Designing a minibinder against a MarR family regulator

The surface covered by this binder is a largely helical face of a MarR family transcriptional regulator from Actinomycetes, where aromatic and aliphatic side chains lie among charged ones. The binder has 64 residues, with an N-terminal loop followed by two helices.

Target sequence: MATRDRSPKPRSSTSADIGRLLVAAGEMSKAAFAAAVADHDLTPQTARALFMLGEPASMRDLAEHLRCDASNVTGIADRLETAGWLERVPSAEDRRVKLLTLTDSGRELREELGRHVTATPYPADALTASERSELARLLTKLIDATPCPGHRGSRDAAAT

Starting binder: MFDFSGFSPEFILRFALNHFFYLLMDGAQSSDGVLSPEDLADAYRLFREYLRAYRRARRRERRR

Modelled complex:
């Protein structure tokens, strides 16, 4: 009654195959996030902005971190402000700079939404704690293959 | 820049993965959908910052 359904190990782990798996996992992650925030009538982009505003931020800073252009960020800020979750406040350091600042209601939503997102089923839930740690290690290894600014600063005693 | 104090390690990791995959998949500004080297470097830099916050949050949770 033995089956031989996986006798040879395929060589399907090329860089392109890993890329496809990352895309698929990313799509599942995006879908889970979108579903969780839609319960509060938020788009993923607007919800990300809400989470990023844990501290007041300039429009420019928010645009840079969202990686979207100024017109999209302005639209997001306007929607959050109209809903009563955001206000624009002059910076105490430079009053010509307006800081996007969550209202008390915006901060409450941010916290509730964070708990709701965590309670929503997520692809990493299929992994054990040990597997999650290994995935984090492997992703870090991939990231470290791209040199970081500020290169190794410790002395190198191995020079011969 | 981002303050994740008050969020669980689980939230921080989900946010980090969601944003990282968004930047890789939808973050290209060119018409051919290919990320520039700068876009890629920014995505990796942000992801590393989120992972540091995640690890700090896990250490705090274990002390409790």
């Amino acid at each position: 009654m033995a089956t031989r359904d996986r006798s040879p190990k395929p060589r399907s782990s090329t860089s392109a195959d890993i890329g496809r798996l990352l895309v698929a996992a990313g799509e599942m992650s995006k879908a889970a996030f979108a579903a969780a925030v839609a319960d509060h009538d938020l788009t993923p982009q607007t919800a990300r902005a809400l989470f990023m505003l844990g501290e007041p931020a300039s429009m420019r800073d928010l645009a840079e971190h969202l990686r979207c252009d100024a017109s999209n960020v302005t639209g997001i800020a306007d929607r959050l402000e109209t809903a009563g979750w955001l206000e624009r406040v002059p910076s105490a350091e430079d009053r010509r700079v307006k800081l996007l600042t969550l209202t008390d209601s915006g901060r409450e939503l941010r916290e509730e939404l964070g708990r709701h997102v965590t309670a929503t089923p997520y692809p990493a839930d299929a992994l054990t704690a040990s597997e999650r740690s290994e995935l984090a290690r492997l992703l870090t290894k991939l990231i470290d293959a791209t040199p970081c600014p500020g290169h190794r600063g410790s002395r190198d005693a191995a020079a011969t | 820049m981002f303050d994740f104090s008050g969020f669980s390690p689980e939230f921080i990791l989900r946010f980090a993965l969601n944003h990282f995959f968004y930047l890789l998949m939808d973050g290209a500004q060119s018409s051919d959908g290919v990320l520039s080297p700068e876009d890629l470097a920014d995505a990796y830099r942000l992801f590393r910052e989120y992972l540091r916050a995640y690890r700090r949050a896990r250490r705090r949770e274990r002390r409790r």

Binder helix 1 lies across target K30, F33, R48 and F51, while helix 2 reaches target R67 and I143. All structures and outcomes here come from computation and, though plausible, have not been checked by experiment. Each variant is made from the baseline, the best design so far, and is compared with it.

1. N18D leaves predicted binding about the same. In helix 1, binder N18 rests against target F33 and hydrogen bonds to target R48. Aspartate keeps the first contact and turns the second into a salt bridge. The ion pair may only repay the cost of stripping water from a charged group, and the mutation is not kept.

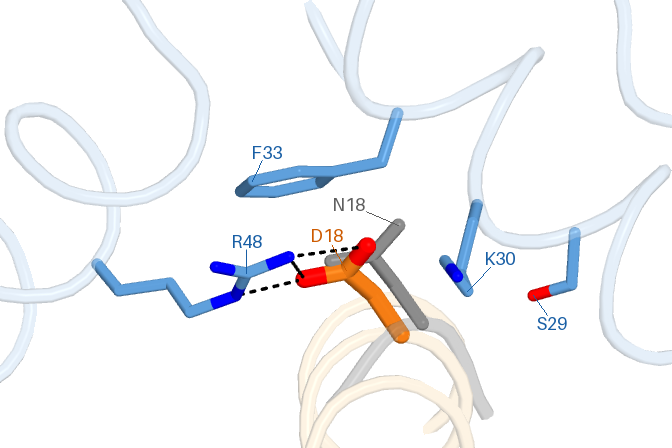
Binder N18D, with the old side chain in gray, the new one in orange, and target S29, K30, F33 and R48 in blue. Each close-up shows one of several predicted models, with close polar atoms joined by dashes; the text goes by what most predictions agree on, which may be fewer bonds.

2. F15E+Y44P is predicted to bind far worse. Binder F15 sits in helix 1 against target R48, F51 and M52, and binder Y44 in helix 2 meets target I143. The variant cannot be placed reliably on the target, so its contacts are unknown. Either a charge in a nonpolar site or a proline in a helix could be responsible.

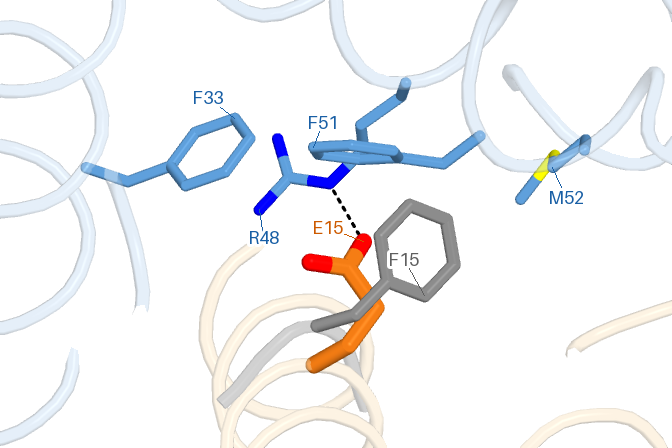
Binder F15E with target F33, R48, F51 and M52.

3. F2M is computed to be neutral. In the N-terminal loop, binder F2 touches target M52 and H65, whereas methionine reaches only H65. Binder H19 also loses its contacts with these residues, while binder F15 gains target F33. The ring at position 2 appears dispensable, but the baseline stays as it is.

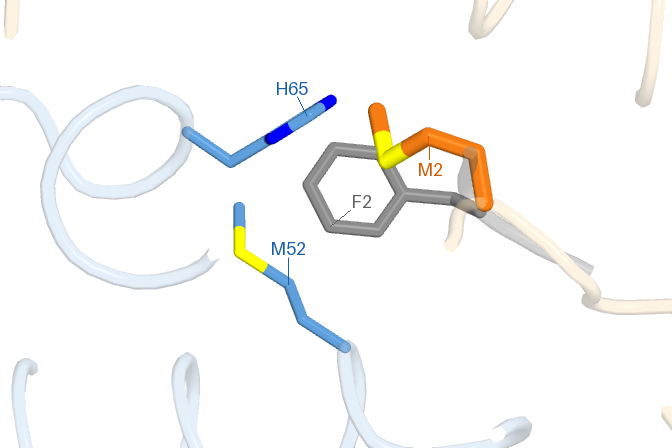
Binder F2M beside target M52 and H65.

4. With D26Y, computed binding goes down. Binder D26, in helix 1, forms a salt bridge with target K30 that tyrosine cannot make. The variant has no dependable bound model, so the lost charge and the added bulk both remain possible causes.

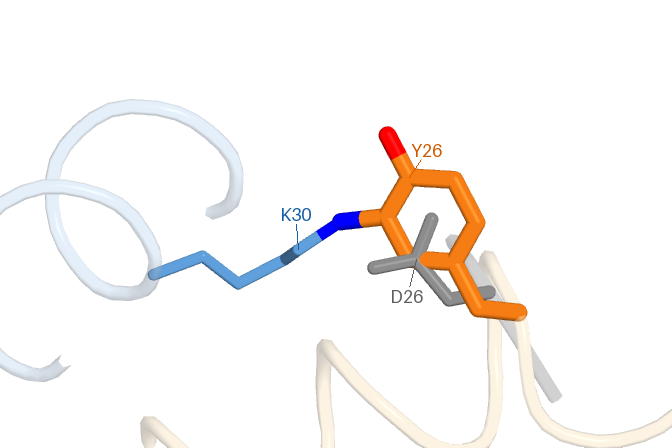
Binder D26Y and target K30.

5. F2M+R14H makes little difference to predicted binding. Binder R14, in helix 1, hydrogen bonds to the backbone of target V117, T118 and T120, lies against T118 and Y122, and pairs with D125. Histidine retains only Y122, and binder M2 again touches only target H65. New packing by binder M1, F4 and F15 may compensate. Even an elaborate polar network can evidently be replaceable, although neither mutation is carried forward.

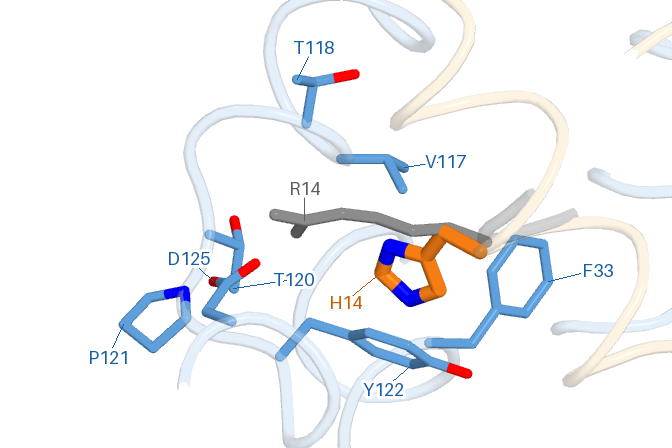
Binder R14H among target V117, T118, T120, Y122 and D125.

6. F2D+H19F is computed to be unfavorable. Binder H19, in helix 1, lies against target R48 and M52 and hydrogen bonds to the backbone of target H65. Phenylalanine cannot form that bond, and aspartate puts a charge where binder F2 meets target M52 and H65. The variant's position on the target is uncertain, and the two effects cannot be separated.

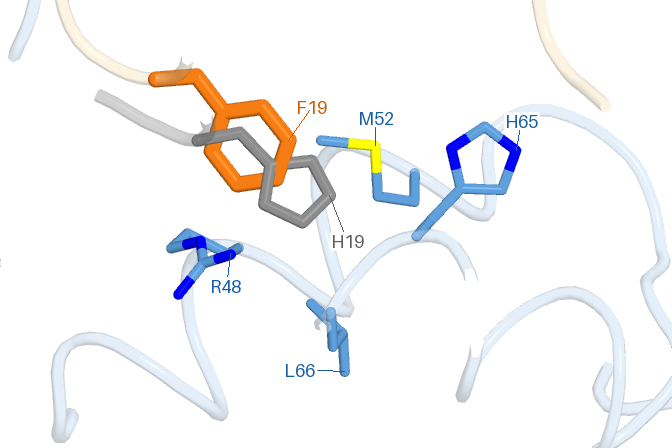
Binder H19F with target R48, M52, H65 and L66.

7. N18A+Y22F is predicted to bind better and becomes the baseline. Both mutations remove polar groups from helix 1. Binder A18 keeps the contact with target F33 but gives up the hydrogen bond to target R48, which now bonds to binder H19. Where binder Y22 meets only target R48, F22 also reaches target K30 and P44. A less polar helix face probably fits more closely against the proline ring and the hydrocarbon stems of the basic residues, though neither mutation can be credited alone.

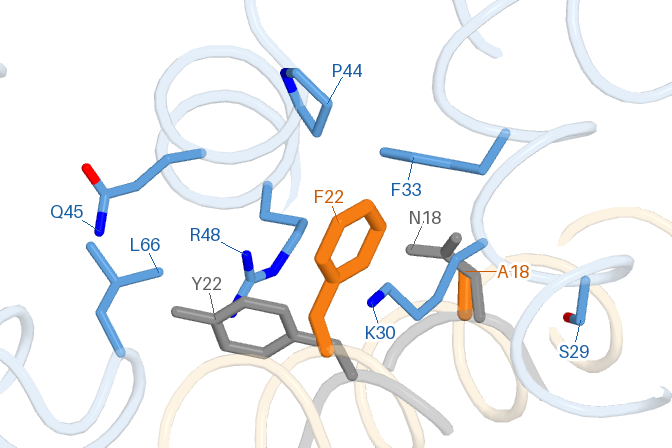
Binder N18A+Y22F with target K30, F33, P44 and R48.

8. F21G+M25D lowers computed binding. In helix 1, binder F21 covers target G26 and K30, and binder M25 spans target V23, G26, E27 and K30. Glycine only grazes K30. Aspartate forms a salt bridge with that lysine but comes near the like charge of target E27, and binder M1 loses contacts as well. Lost packing, repulsion and the poor helix propensity of glycine may all contribute.

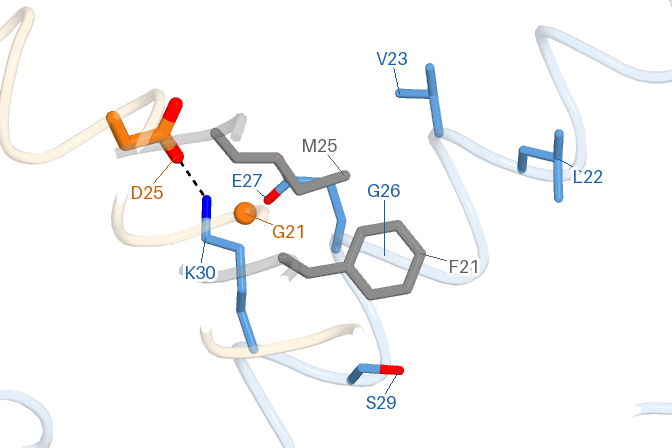
Binder F21G+M25D opposite target V23, G26, E27 and K30.

9. D3N+D42F is computed to be favorable, and both mutations are kept. In the loop, binder D3 lies close to the like charge of target E55. Asparagine hydrogen bonds to E55 instead and preserves a backbone hydrogen bond with target R110. In helix 2, binder position 42 trades a salt bridge with target R67 for broader packing across target E64, H65 and R67. The gain could come from relieved repulsion, the larger buried surface, or both.

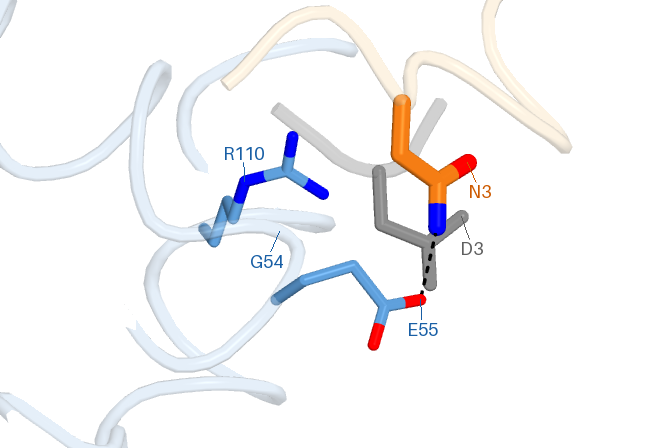
Binder D3N near target G54, E55 and R110.

10. For F22L+Y44F, predicted binding falls sharply. Leucine at binder position 22 keeps target K30 and R48 but no longer reaches target P44. Phenylalanine at binder position 44 keeps target I143, T146 and C148 but loses P149. Binder F21 and L40 also lose contacts. These changes look modest beside the outcome and do not reveal which mutation costs more.

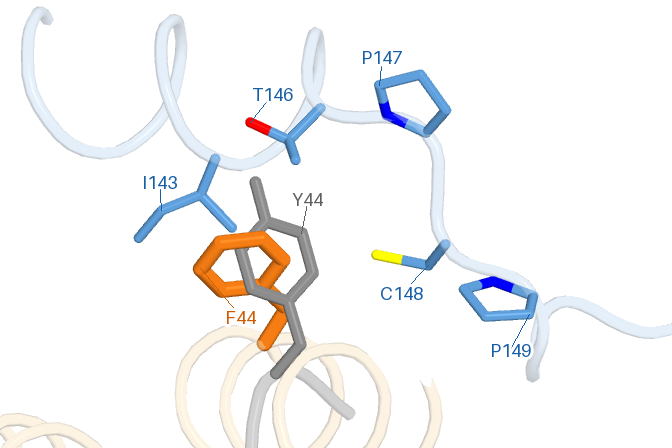
Binder Y44F with target I143, T146, C148 and P149.

11. F11M is computed to be strongly unfavorable. Binder F11, early in helix 1, fits against target F51, G114 and V117, and with methionine no reliable complex emerges. A glycine in a helix leaves a shallow hollow that a flat ring can cover, so this site probably needs aromatic shape as well as hydrophobicity.

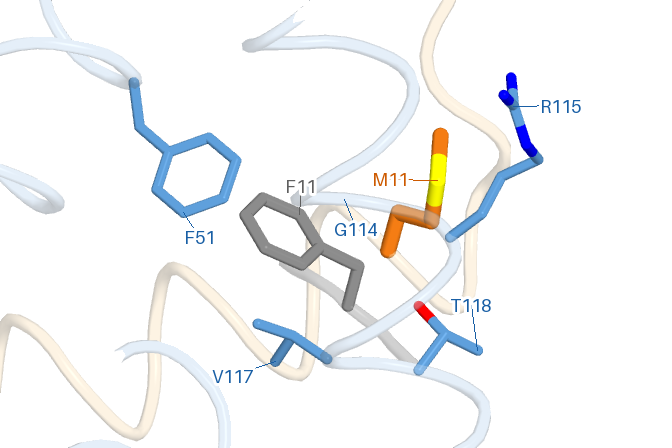
Binder F11M facing target F51, G114 and V117.

12. F21S+Y54V is predicted to bind much worse. Serine at binder position 21 still touches target G26 and K30, though it offers far less surface than phenylalanine. Binder Y54, in helix 2, has no consistent partner, and valine merely brushes target S133. Elsewhere, binder F42 loses target R67 and binder Y44 loses target T146. The missing ring at position 21 is a plausible cause, but this pair alone cannot establish it.

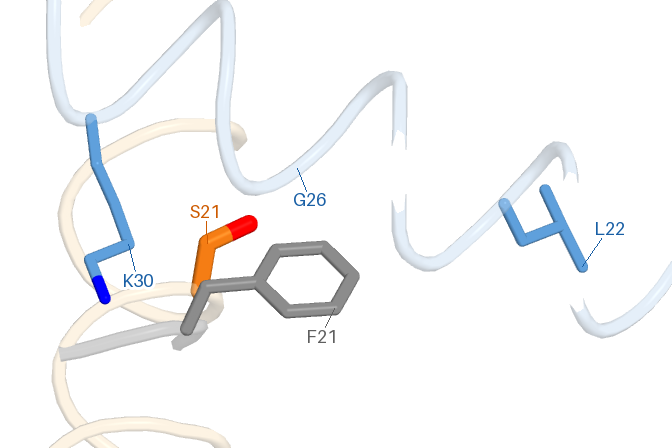
Binder F21S with target L22, G26 and K30.

13. With F22E, computed binding declines. Glutamate stays against target K30 and forms a salt bridge with target R48, but the ring's contact with target P44 disappears. Binder H19 also loses its hydrogen bonds to target R48 and H65. Although the neighboring target residues are basic, aromatic packing seems to be worth more here than a complementary charge.

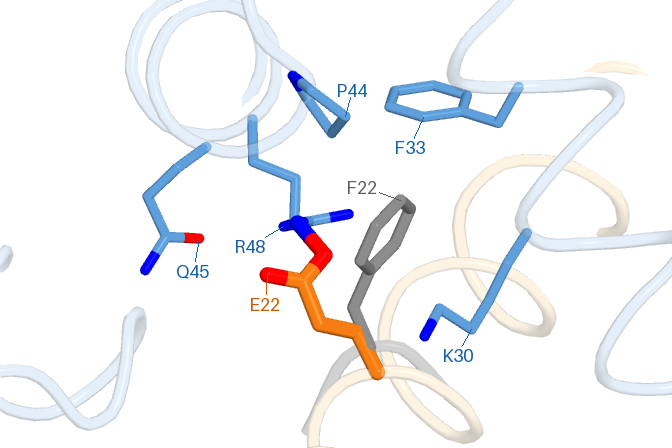
Binder F22E among target K30, F33, P44 and R48.

14. R14M+A41Y brings a large drop in predicted binding. Methionine loses the hydrogen bonds and salt bridge of binder R14, keeping only target Y122. In helix 2, binder A41 scarcely reaches the target's C148 to G150 loop, whereas tyrosine lies against target C148 and H151. Histidine sheds the same polar contacts in variant 5 without penalty, so their loss is an incomplete explanation. The bulk of the tyrosine, or methionine itself, may be the difficulty.

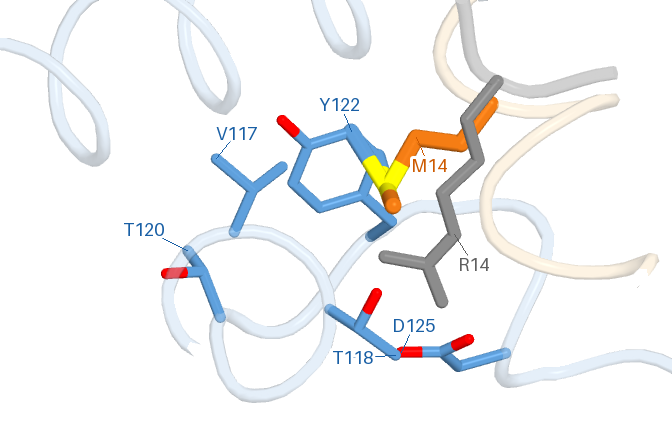
Binder R14M with target V117, T118, T120, Y122 and D125.

15. L46E raises computed binding and joins the baseline. Binder L46, in helix 2, rests against target H65. Glutamate preserves that packing and adds a hydrogen bond to the histidine, while binder H19 loses its bond to the H65 backbone. A side chain with both a hydrocarbon stem and a polar tip appears to suit this histidine better than a purely nonpolar one.

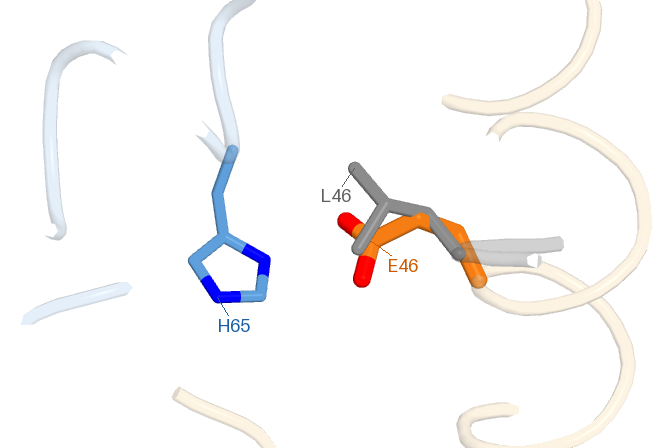
Binder L46E beside target H65.

16. F21S+R58E is predicted to bind worse. Binder S21 remains against target G26 and K30 and adds hydrogen bonds to the G26 backbone and to target E27. Late in helix 2, binder R58 has no lasting contact, whereas glutamate hydrogen bonds to target S133. Packing shifts elsewhere, with binder F15 losing target M52 and binder M25 losing target K30. The new bonds apparently fail to make up for what is lost.

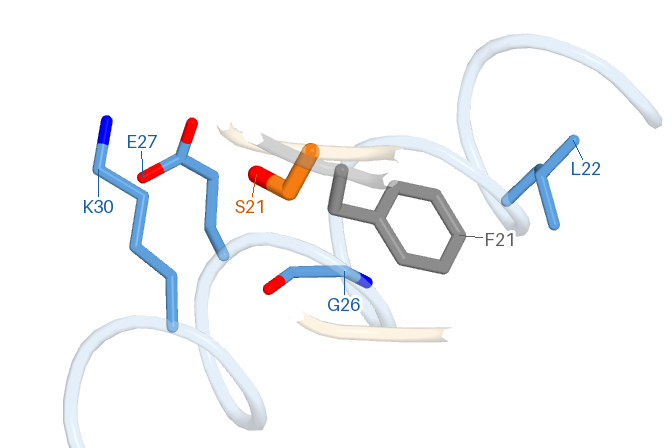
Binder F21S near target L22, G26, E27 and K30.

17. F21S alone is computed to be highly unfavorable. Serine again touches target G26 and K30 and bonds to the G26 backbone, while binder F4, F7 and M25 lose contacts. The local partners change little, so the likely cost is the broad nonpolar face of the ring. The milder outcome of variant 16, on the same baseline, suggests that R58E offsets part of the damage, though it is untested alongside F21.

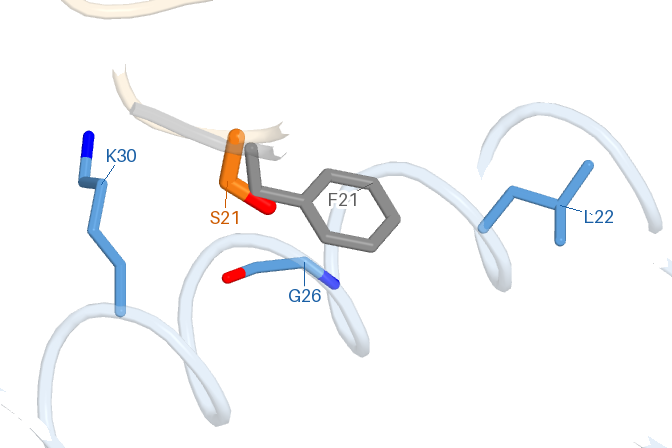
Binder F21S opposite target L22, G26 and K30.

The best design overall is variant 15, which carries D3N+N18A+Y22F+D42F+L46E. It is predicted to bind far better than the starting binder, and its interface is modelled with confidence.

Final binder: MFNFSGFSPEFILRFALAHFFFLLMDGAQSSDGVLSPEDLAFAYREFREYLRAYRRARRRERRR

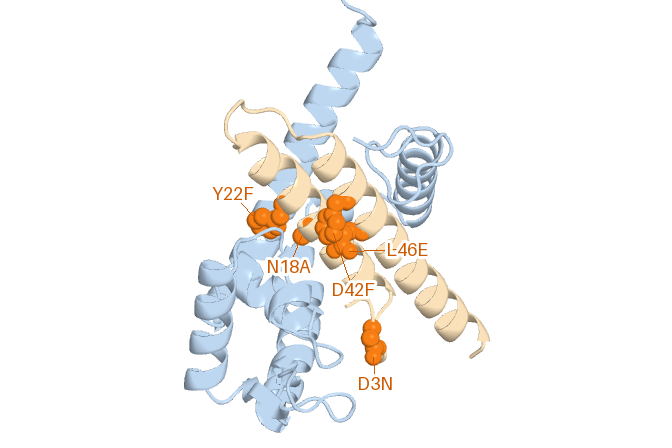
The final complex, with the target in pale blue, the binder in pale orange, and side chains that differ from the start as orange spheres.

For this target, the predictions favor an aromatic face on binder helix 1. Binder F11 covers target F51, G114 and V117, binder F21 covers target G26 and K30, and binder F22 spans target K30, P44 and R48. Single mutations support each of these rings. Binder F15 sits centrally against target F33, R48, F51 and M52, although its only test is part of a pair.

Around this face, the predictions favor polar groups matched to their neighbors: binder D26 for target K30, and binder E46 for target H65. A small A18 is favorable together with F22, as is a neutral N3 beside target E55 together with an aromatic F42 over target H65 and R67. Binder position 2 accepts methionine, and in that setting position 14 accepts histidine.

The changes to avoid are those that exchange the helix 1 rings for small, flexible or charged side chains, even when a new hydrogen bond or salt bridge results. Proline in helix 2, an acid near target E27 and bulk at binder position 41 also merit caution, although each is seen only in a pair of mutations computed to be unfavorable.